# Tuning a nanobody against a Flavobacteriia four-helix bundle

The target is a four-helix bundle protein from Flavobacteriia, and the sequence here may be just one domain of it.

Target sequence: MAKIENFEDLEVWKSARILTKKVYLDFNVNKDYGFKDQIQRCSVSVMNNIAEGFCRNGDKEFHQYLKVAKASCGELKSMYYLAEDIQYINVDTAIERRLEANNLMNGIGKFMQYLRNSNKK

The site is a helical surface, mixing aliphatic, polar and charged side chains, that joins a stretch near the N-terminus to part of the C-terminal region. The binder is a 119-residue nanobody (VHH), numbered sequentially along its chain rather than by an antibody scheme.

Starting sequence: QVQLQESGGGLVQAGGSLRLSCAASGITISKAVLAWYRQTPGKQRERIAIITIAGRTYYVDSVKGRFTISRDDAKNTMYLQMNSLIPEDTAVYYCNLIKLKFPSAENFWGRGTQVTVSS

Predicted complex (target, then binder):
């Protein structure tokens, strides 16, 4: 693949965008505005840390932003346990969202490893 | 050449028990999410039990308390213990393995095994 010139072309950003949309739709009609705000902001944090890190023009800085994005995937997964426990979302959706968060977390981890290895060369 | 092979199905009287096995070859189950589905004629497959990589389990209400999903990573096999069977449990049961492969996931399916519960 040619060198990535825009964050929009990163698979991790594309996946974060898709997941963020799903998180918003999961709670669109929910009236617990505090919970809704927290989980939706958590998903946006994944998306935006990838984009901001890319735009900072430094692999060391990018790596730090990707760490935050990865951690936000963990926080998102955690909140889907709570959403399930208090019955804001059905079990099947909660399981799928946690799998999607794990998959994105793994993808970010592999991308961070790629960047680390590319700098040594 | 990933293969999932179910076994342990058959005919059983209501109130009885069966243990289904799903042996995997060509892939290790230790890093995969595993599930059991069932299908009655004319209906779509229903996921009835799932076990995560960490071993956390989930069940649909119709089987909760009666069925137990488990995994034996050393034997590369997962199980479904089905107790207190009722005629409504009659179905073809499929094992399912989900391997996360960013940005997507790969799904593998067994051929299915028939479970028939008679009155």
């Amino acid at each position: 693949m040619a060198k990535i010139e825009n964050f929009e072309d990163l698979e991790v950003w594309k996946s974060a965008r898709i997941l963020t949309k799903k998180v918003y739709l999961d709670f669109n009609v929910n009236k617990d505005y505090g919970f809704k705000d927290q989980i939706q902001r958590c998903s946006v944090s994944v998306m935006n840390n990838i984009a901001e890190g890319f735009c900072r023009n430094g692999d060391k800085e990018f790596h730090q932003y990707l760490k935050v994005a990865k951690a936000s995937c963990g926080e998102l997964k955690s909140m889907y346990y709570l959403a399930e426990d208090i019955q804001y979302i059905n079990v099947d959706t909660a399981i799928e969202r946690r799998l999607e968060a794990n998959n994105l977390m793994n993808g970010i981890g592999k991308f961070m490893q790629y960047l680390r290895n590319s700098n040594k060369k | 050449q990933v293969q999932l092979q179910e076994s342990g199905g058959g005919l059983v009287q209501a109130g009885g028990s069966l243990r289904l096995s799903c042996a995997a070859s060509g892939i290790t189950i230790s890093k995969a999410v595993l599930a059991w589905y069932r299908q009655t004629p004319g209906k779509q497959r229903e996921r009835i039990a799932i076990i995560t990589i960490a071993g956390r389990t989930y069940y649909v209400d119709s089987v909760k308390g009666r069925f137990t999903i488990s995994r034996d990573d050393a034997k590369n096999t997962m199980y479904l213990q089905m107790n207190s069977l009722i005629p409504e449990d009659t179905a073809v049961y499929y094992c399912n393995l989900i391997k996360l492969k960013f940005p997507s996931a790969e799904n593998f399916w067994g051929r299915g095994t028939q479970v028939t519960v008679s009155s």

Every structure and binding verdict here is a computed prediction, with no experiment behind it. Each variant is compared with the parent sequence, meaning the best design so far. Swaps are always on the nanobody.

## Phe102Asn

Phe102 sits in CDR3. The starting design has no reliable docked pose, so we can't say what it touches. Swapping it for asparagine is predicted to make the nanobody bind worse. The variant doesn't dock reliably either, so there are no contacts to explain the drop.

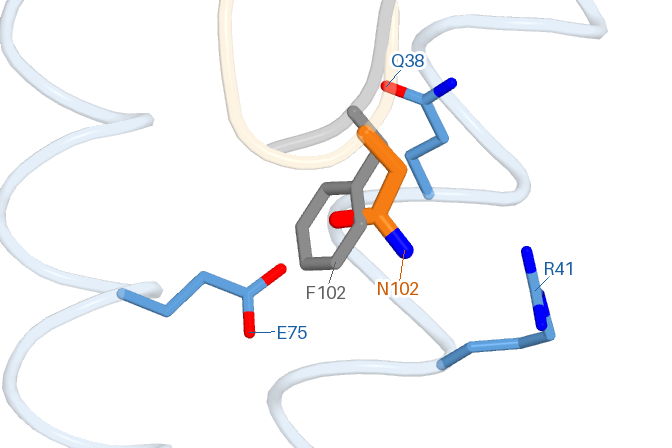
Phe102Asn near target Gln38, Arg41 and Glu75, with the parent overlaid on the variant's pose (old side chain gray, new one orange, target residues blue). In every panel, a dashed line is a polar contact in that particular model; a bond that most other predictions lack is treated as absent in the text.

## Ile50Val

This swap trims a carbon from Ile50 in CDR2, whose partners are likewise unknown. Of the two sequences, the better predicted binder is the parent. The placement remains uncertain, and so does the reason.

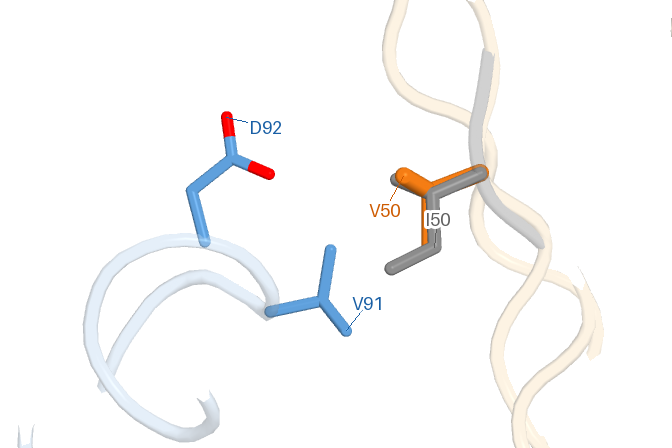
Ile50Val near target Val91 and Asp92, with the parent overlaid on the variant's pose.

## Ala105Ile

Ala105 is a small CDR3 residue, also without assignable contacts. With isoleucine there, predicted affinity is far higher, and this variant becomes the parent.

A well-defined pose appears, with Ile105 against target Leu99, Glu100 and Asn103. The larger hydrocarbon side chain probably covers the leucine and the carbon stems of its polar neighbors in a way that a lone methyl can't.

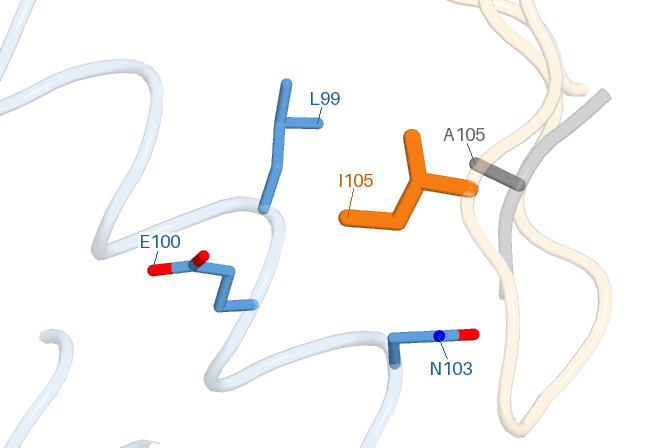
Ala105Ile with target Leu99, Glu100 and Asn103.

## Leu100Val and Phe102Gly

Both positions are in CDR3. Leu100 rests on target Asn102 and Asn103. Phe102 contacts target Glu11, Val12, Ser15, Asn103, Leu104 and Gly107, and its backbone hydrogen-bonds to Asn103.

Together these swaps make predicted binding far worse, and the defined pose is lost. Removing a ring that spans two helices is the natural suspect, but this variant alone can't divide the blame.

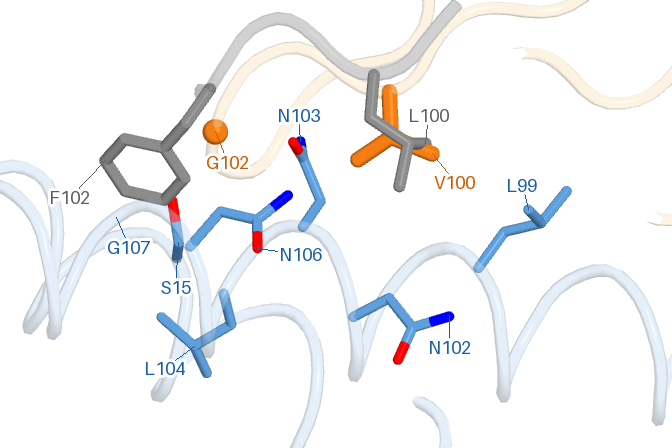
Leu100Val and Phe102Gly overlaid on the parent's pose, near target Ser15, Leu99, Asn103 and Gly107.

## Tyr58His and Ile98Arg

Tyr58 in CDR2 leans on target Ile95, while Ile98 in CDR3 only grazes target Leu99. Between parent and variant, the prediction favors the variant, so both swaps carry forward.

His58 contacts target Val91 as well as Ile95, and the nanobody's new Arg98 forms a salt bridge with target Glu96. Trading a marginal hydrophobic contact for a charge pair is a plausible gain, though the histidine could be contributing too.

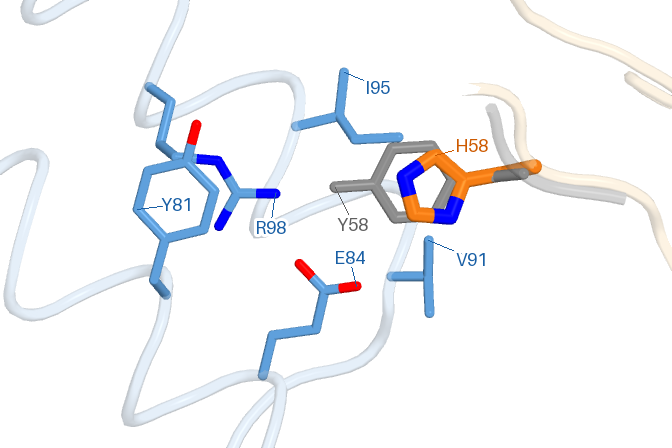
Tyr58His with target Tyr81, Glu84, Val91, Ile95 and Arg98.

## Phe102Lys

This puts a flexible, positive side chain in place of the ring lying between target Val12 and Leu104. Computed affinity comes out far below the parent's, with no dependable pose. Target Glu11 might look like a partner for lysine, but a thin, charged chain is probably a poor substitute for a flat hydrophobic face.

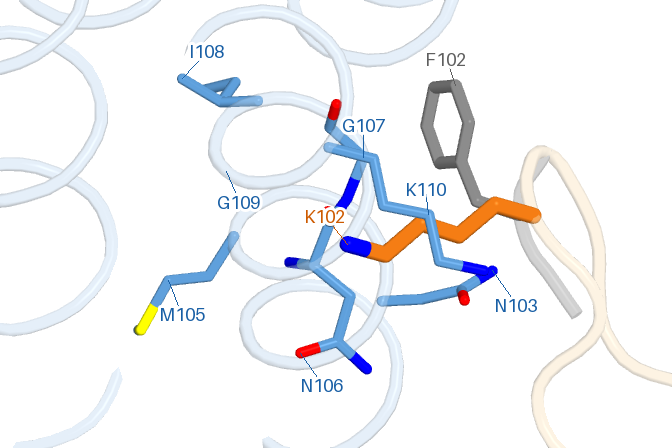
Phe102Lys overlaid on the parent's pose, near target Asn103, Asn106, Gly107 and Lys110.

## Leu100Val

In the current parent, Leu100 touches target Leu99, Asn102 and Asn103. Shortening it to valine is predicted to improve binding, and this becomes the parent.

Val100 keeps Leu99 and Asn103 but gives up Asn102. Elsewhere, nanobody Val33 and Thr52 gain contact with target Ile95, while nanobody Ser104 loses a backbone hydrogen bond to Asn103. The shorter side chain may let CDR1 and CDR2 settle closer to the helix. A swap from a losing pair can be worth testing alone.

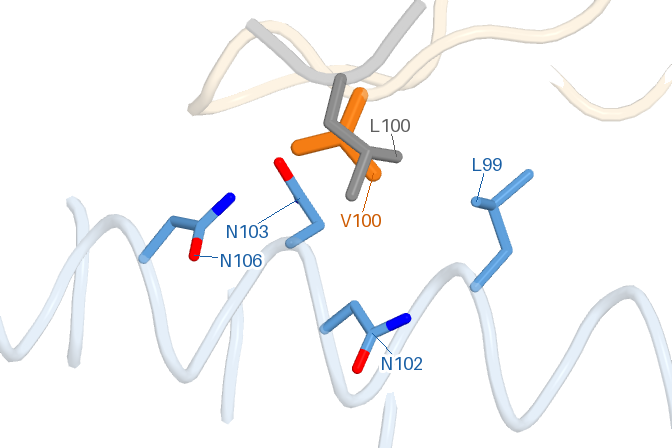
Leu100Val with target Leu99, Asn102, Asn103 and Asn106.

## Phe102Gly

Here the only change is removal of the Phe102 side chain, which still reaches from target Glu11, Val12 and Ser15 across to Asn103, Leu104 and Gly107. The parent is by far the better predicted binder of the two.

The variant has no trustworthy pose. Glycine both removes the packing surface and loosens the loop, which likely accounts for the earlier result with Leu100Val as well.

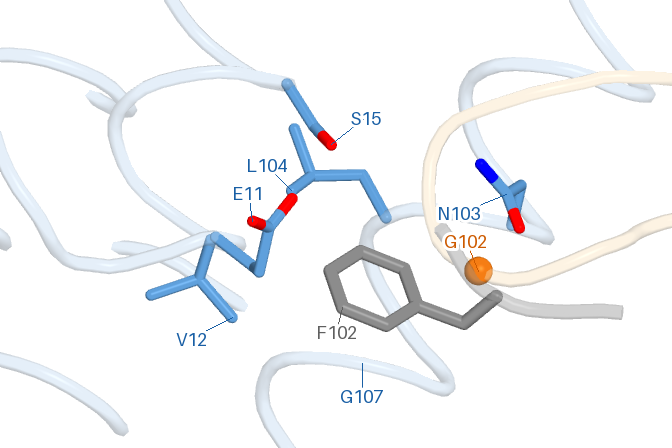
Phe102Gly overlaid on the parent's pose, with target Glu11, Val12, Ser15, Asn103, Leu104 and Gly107.

## Lys31Thr and Pro103Val

Lys31 in CDR1 has no consistent contact with the target. Pro103 in CDR3 makes a backbone hydrogen bond to target Asn103. With both swapped, expected affinity is far lower and the docking becomes uncertain. The proline is the likelier cause because it is at the interface, but the pair doesn't establish that.

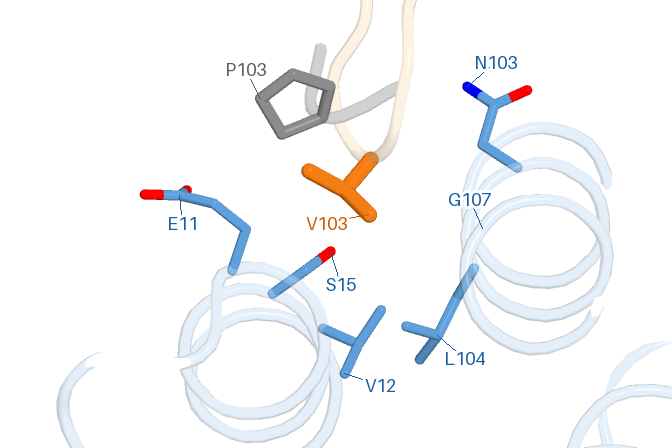
Pro103Val with target Glu11, Val12, Ser15, Asn103, Leu104 and Gly107.

## Arg98Gly and Phe102Ile

Nanobody Arg98 pairs with target Glu96, and Phe102 covers the patch around target Val12 and Leu104. These swaps make the nanobody a far worse binder in the model, leaving no reliable pose.

Isoleucine is hydrophobic but lacks the ring's shape and reach, while glycine can't form a salt bridge. Either loss could matter, so this doesn't tell us whether isoleucine alone would serve at 102.

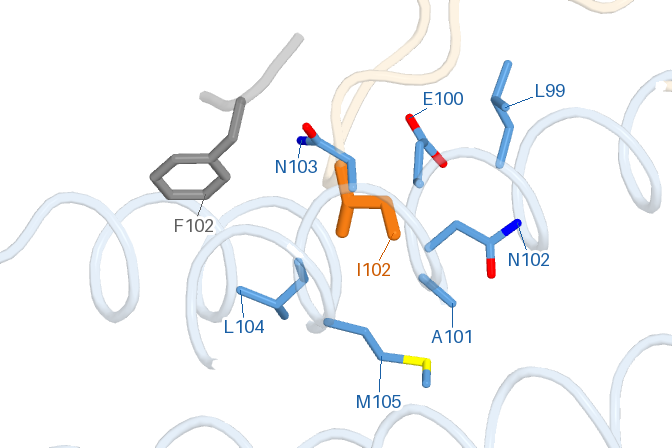
Phe102Ile overlaid on the parent's pose, near target Leu99, Glu100, Asn103 and Leu104.

## Ile53Thr and Phe102Gly

Ile53 in CDR2 just brushes target Leu99 and Asn102, and Phe102 bridges the two helices as before. The stronger predicted binder, by a wide margin, is the parent.

The variant docks in a shifted pose. Gly102 keeps the backbone hydrogen bond to target Asn103 but none of the ring's packing, and Thr53 finds no lasting partner. Nanobody Val33 also loses target Leu99, and Pro103 loses its hydrogen bond. Phe102Gly is already very costly alone, so we learn little about Ile53Thr.

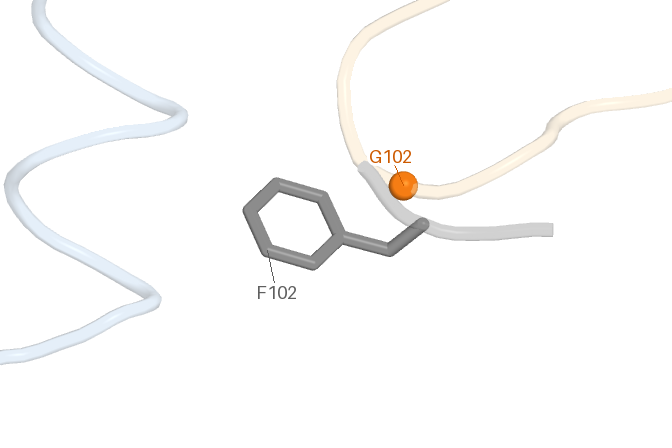
Phe102Gly with the parent overlaid on the variant's pose, where no target residue is close enough to draw.

## Pro103Val and Ser104Ile

These CDR3 neighbors both meet target Asn103, Pro103 through its backbone hydrogen bond and Ser104 only lightly. The variant's modelled affinity is far lower, and it has no settled pose. Two beta-branched residues in a row may reshape the loop, though their separate effects are hidden here.

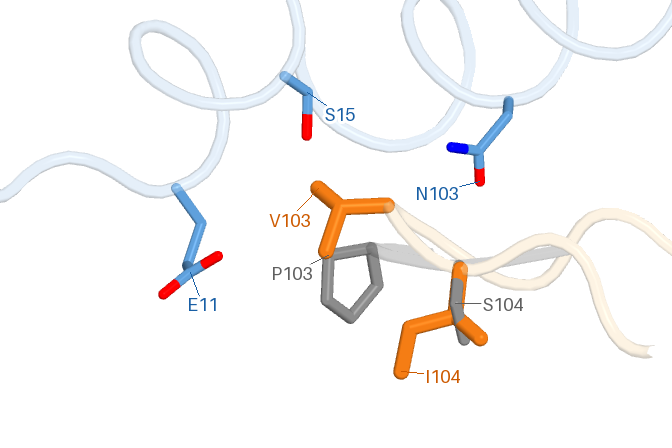
Pro103Val and Ser104Ile overlaid on the parent's pose, with target Glu11, Ser15 and Asn103.

## Pro103Val

Now Pro103, with its hydrogen bond to target Asn103, is changed by itself. The swap makes predicted binding far worse and again leaves the pose uncertain.

Valine has the same backbone carbonyl to offer, so the likely issue is geometry. Proline's ring restricts the backbone and may hold both that carbonyl and the adjacent Phe102 in place. This swap is enough to explain both pairs containing it, leaving Lys31Thr and Ser104Ile unjudged.

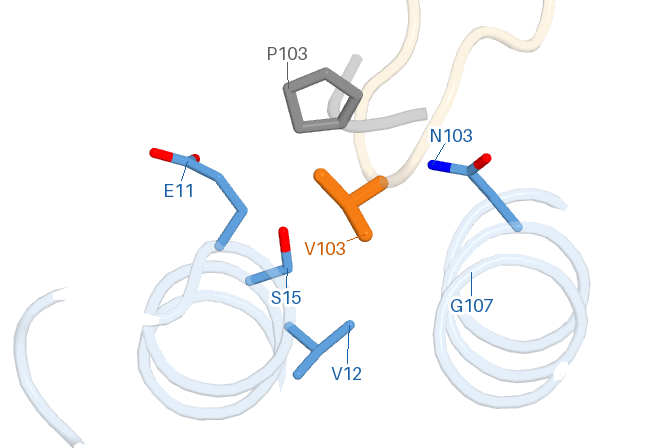
Pro103Val with target Glu11, Val12, Ser15, Asn103 and Gly107.

## Ile50Leu and Ile105Leu

Ile50 sits against target Ile95, and Ile105 against target Leu99, Glu100 and Asn103. Both swaps move a branch without changing side-chain size. Of the two sequences, the parent is expected to bind better.

Leu50 still reaches Ile95, but Leu105 keeps only Leu99, and nanobody Thr52 loses Ile95. Branching seems to matter for the fit, although neither swap is isolated.

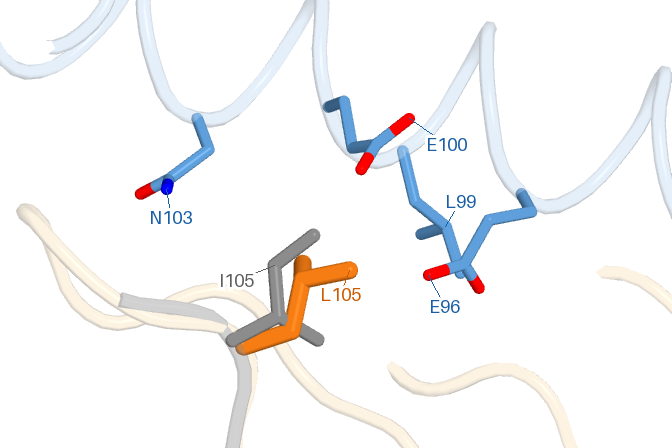
Ile105Leu with target Glu96, Leu99, Glu100 and Asn103.

## Phe102Lys

Lysine is now tried in the Val100 background, where Phe102 has the same partners around target Val12 and Leu104. Predicted affinity is far lower than the parent's, and no convincing pose emerges. As before, the missing aromatic surface is the likely reason, possibly along with the cost of burying a charge.

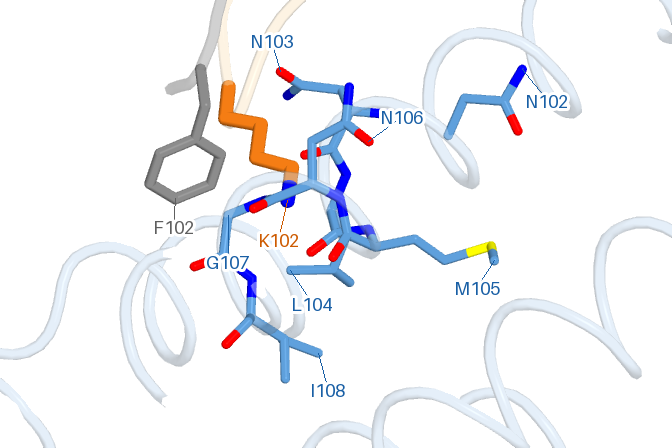
Phe102Lys overlaid on the parent's pose, near target Asn103, Leu104, Asn106 and Gly107.

## Arg98Thr

Threonine replaces the nanobody arginine that salt-bridges to target Glu96. The model has this swap making binding far worse.

Thr98 only grazes target Leu99, much as the original isoleucine did, and nanobody Val33 loses target Ile95. A short, neutral side chain can't replace the charge pair, which supports the idea that arginine contributes to the earlier gain alongside Tyr58His.

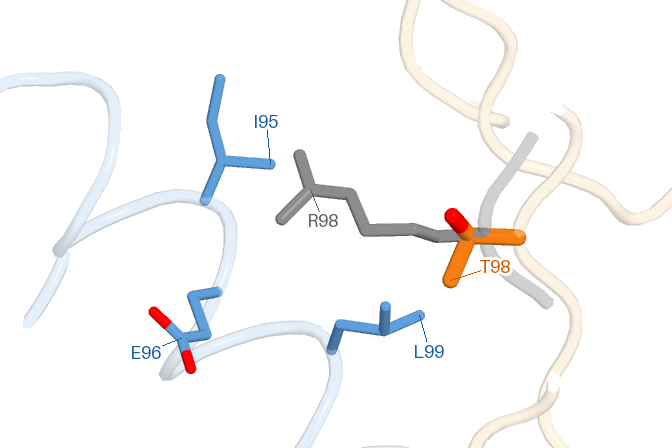
Arg98Thr with target Ile95, Glu96 and Leu99.

## What this target wants from a binder

The best design carries Tyr58His, Ile98Arg, Leu100Val and Ala105Ile. It has a confidently modelled interface and is predicted to bind far better than the start.

Final sequence: QVQLQESGGGLVQAGGSLRLSCAASGITISKAVLAWYRQTPGKQRERIAIITIAGRTHYVDSVKGRFTISRDDAKNTMYLQMNSLIPEDTAVYYCNLRKVKFPSIENFWGRGTQVTVSS

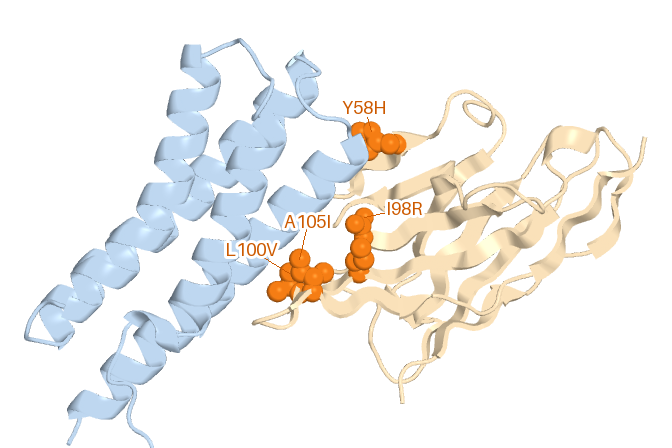
The final complex, with the target pale blue, the nanobody pale orange and side chains that differ from the start as orange spheres.

The predictions favor an interface built on CDR3. They want phenylalanine at 102, spanning target Val12 and Leu104, followed by a rigid proline at 103, with both backbones hydrogen-bonded to target Asn103. Around target Leu99 they prefer well-sized, beta-branched hydrophobics: isoleucine at 105 and valine at 100. At 98 they favor a long, positive side chain that reaches target Glu96.

The other loops cover the hydrophobic stretch farther along that helix, with nanobody Val33, Ile50 and Thr52 on target Ile95, and His58 on target Val91. Nanobody Arg47 in the framework and Arg56 in CDR2 form salt bridges with target Asp92 and Glu84, respectively, although Arg56 also lies near the like charge of target Arg98. Neither of these arginines is tested by a swap.

The predictions argue against small, polar or charged residues at 102, valine at 103, and a short neutral residue at 98. They also disfavor leucine at 50 and 105 together, so even conservative hydrophobic swaps need checking for shape.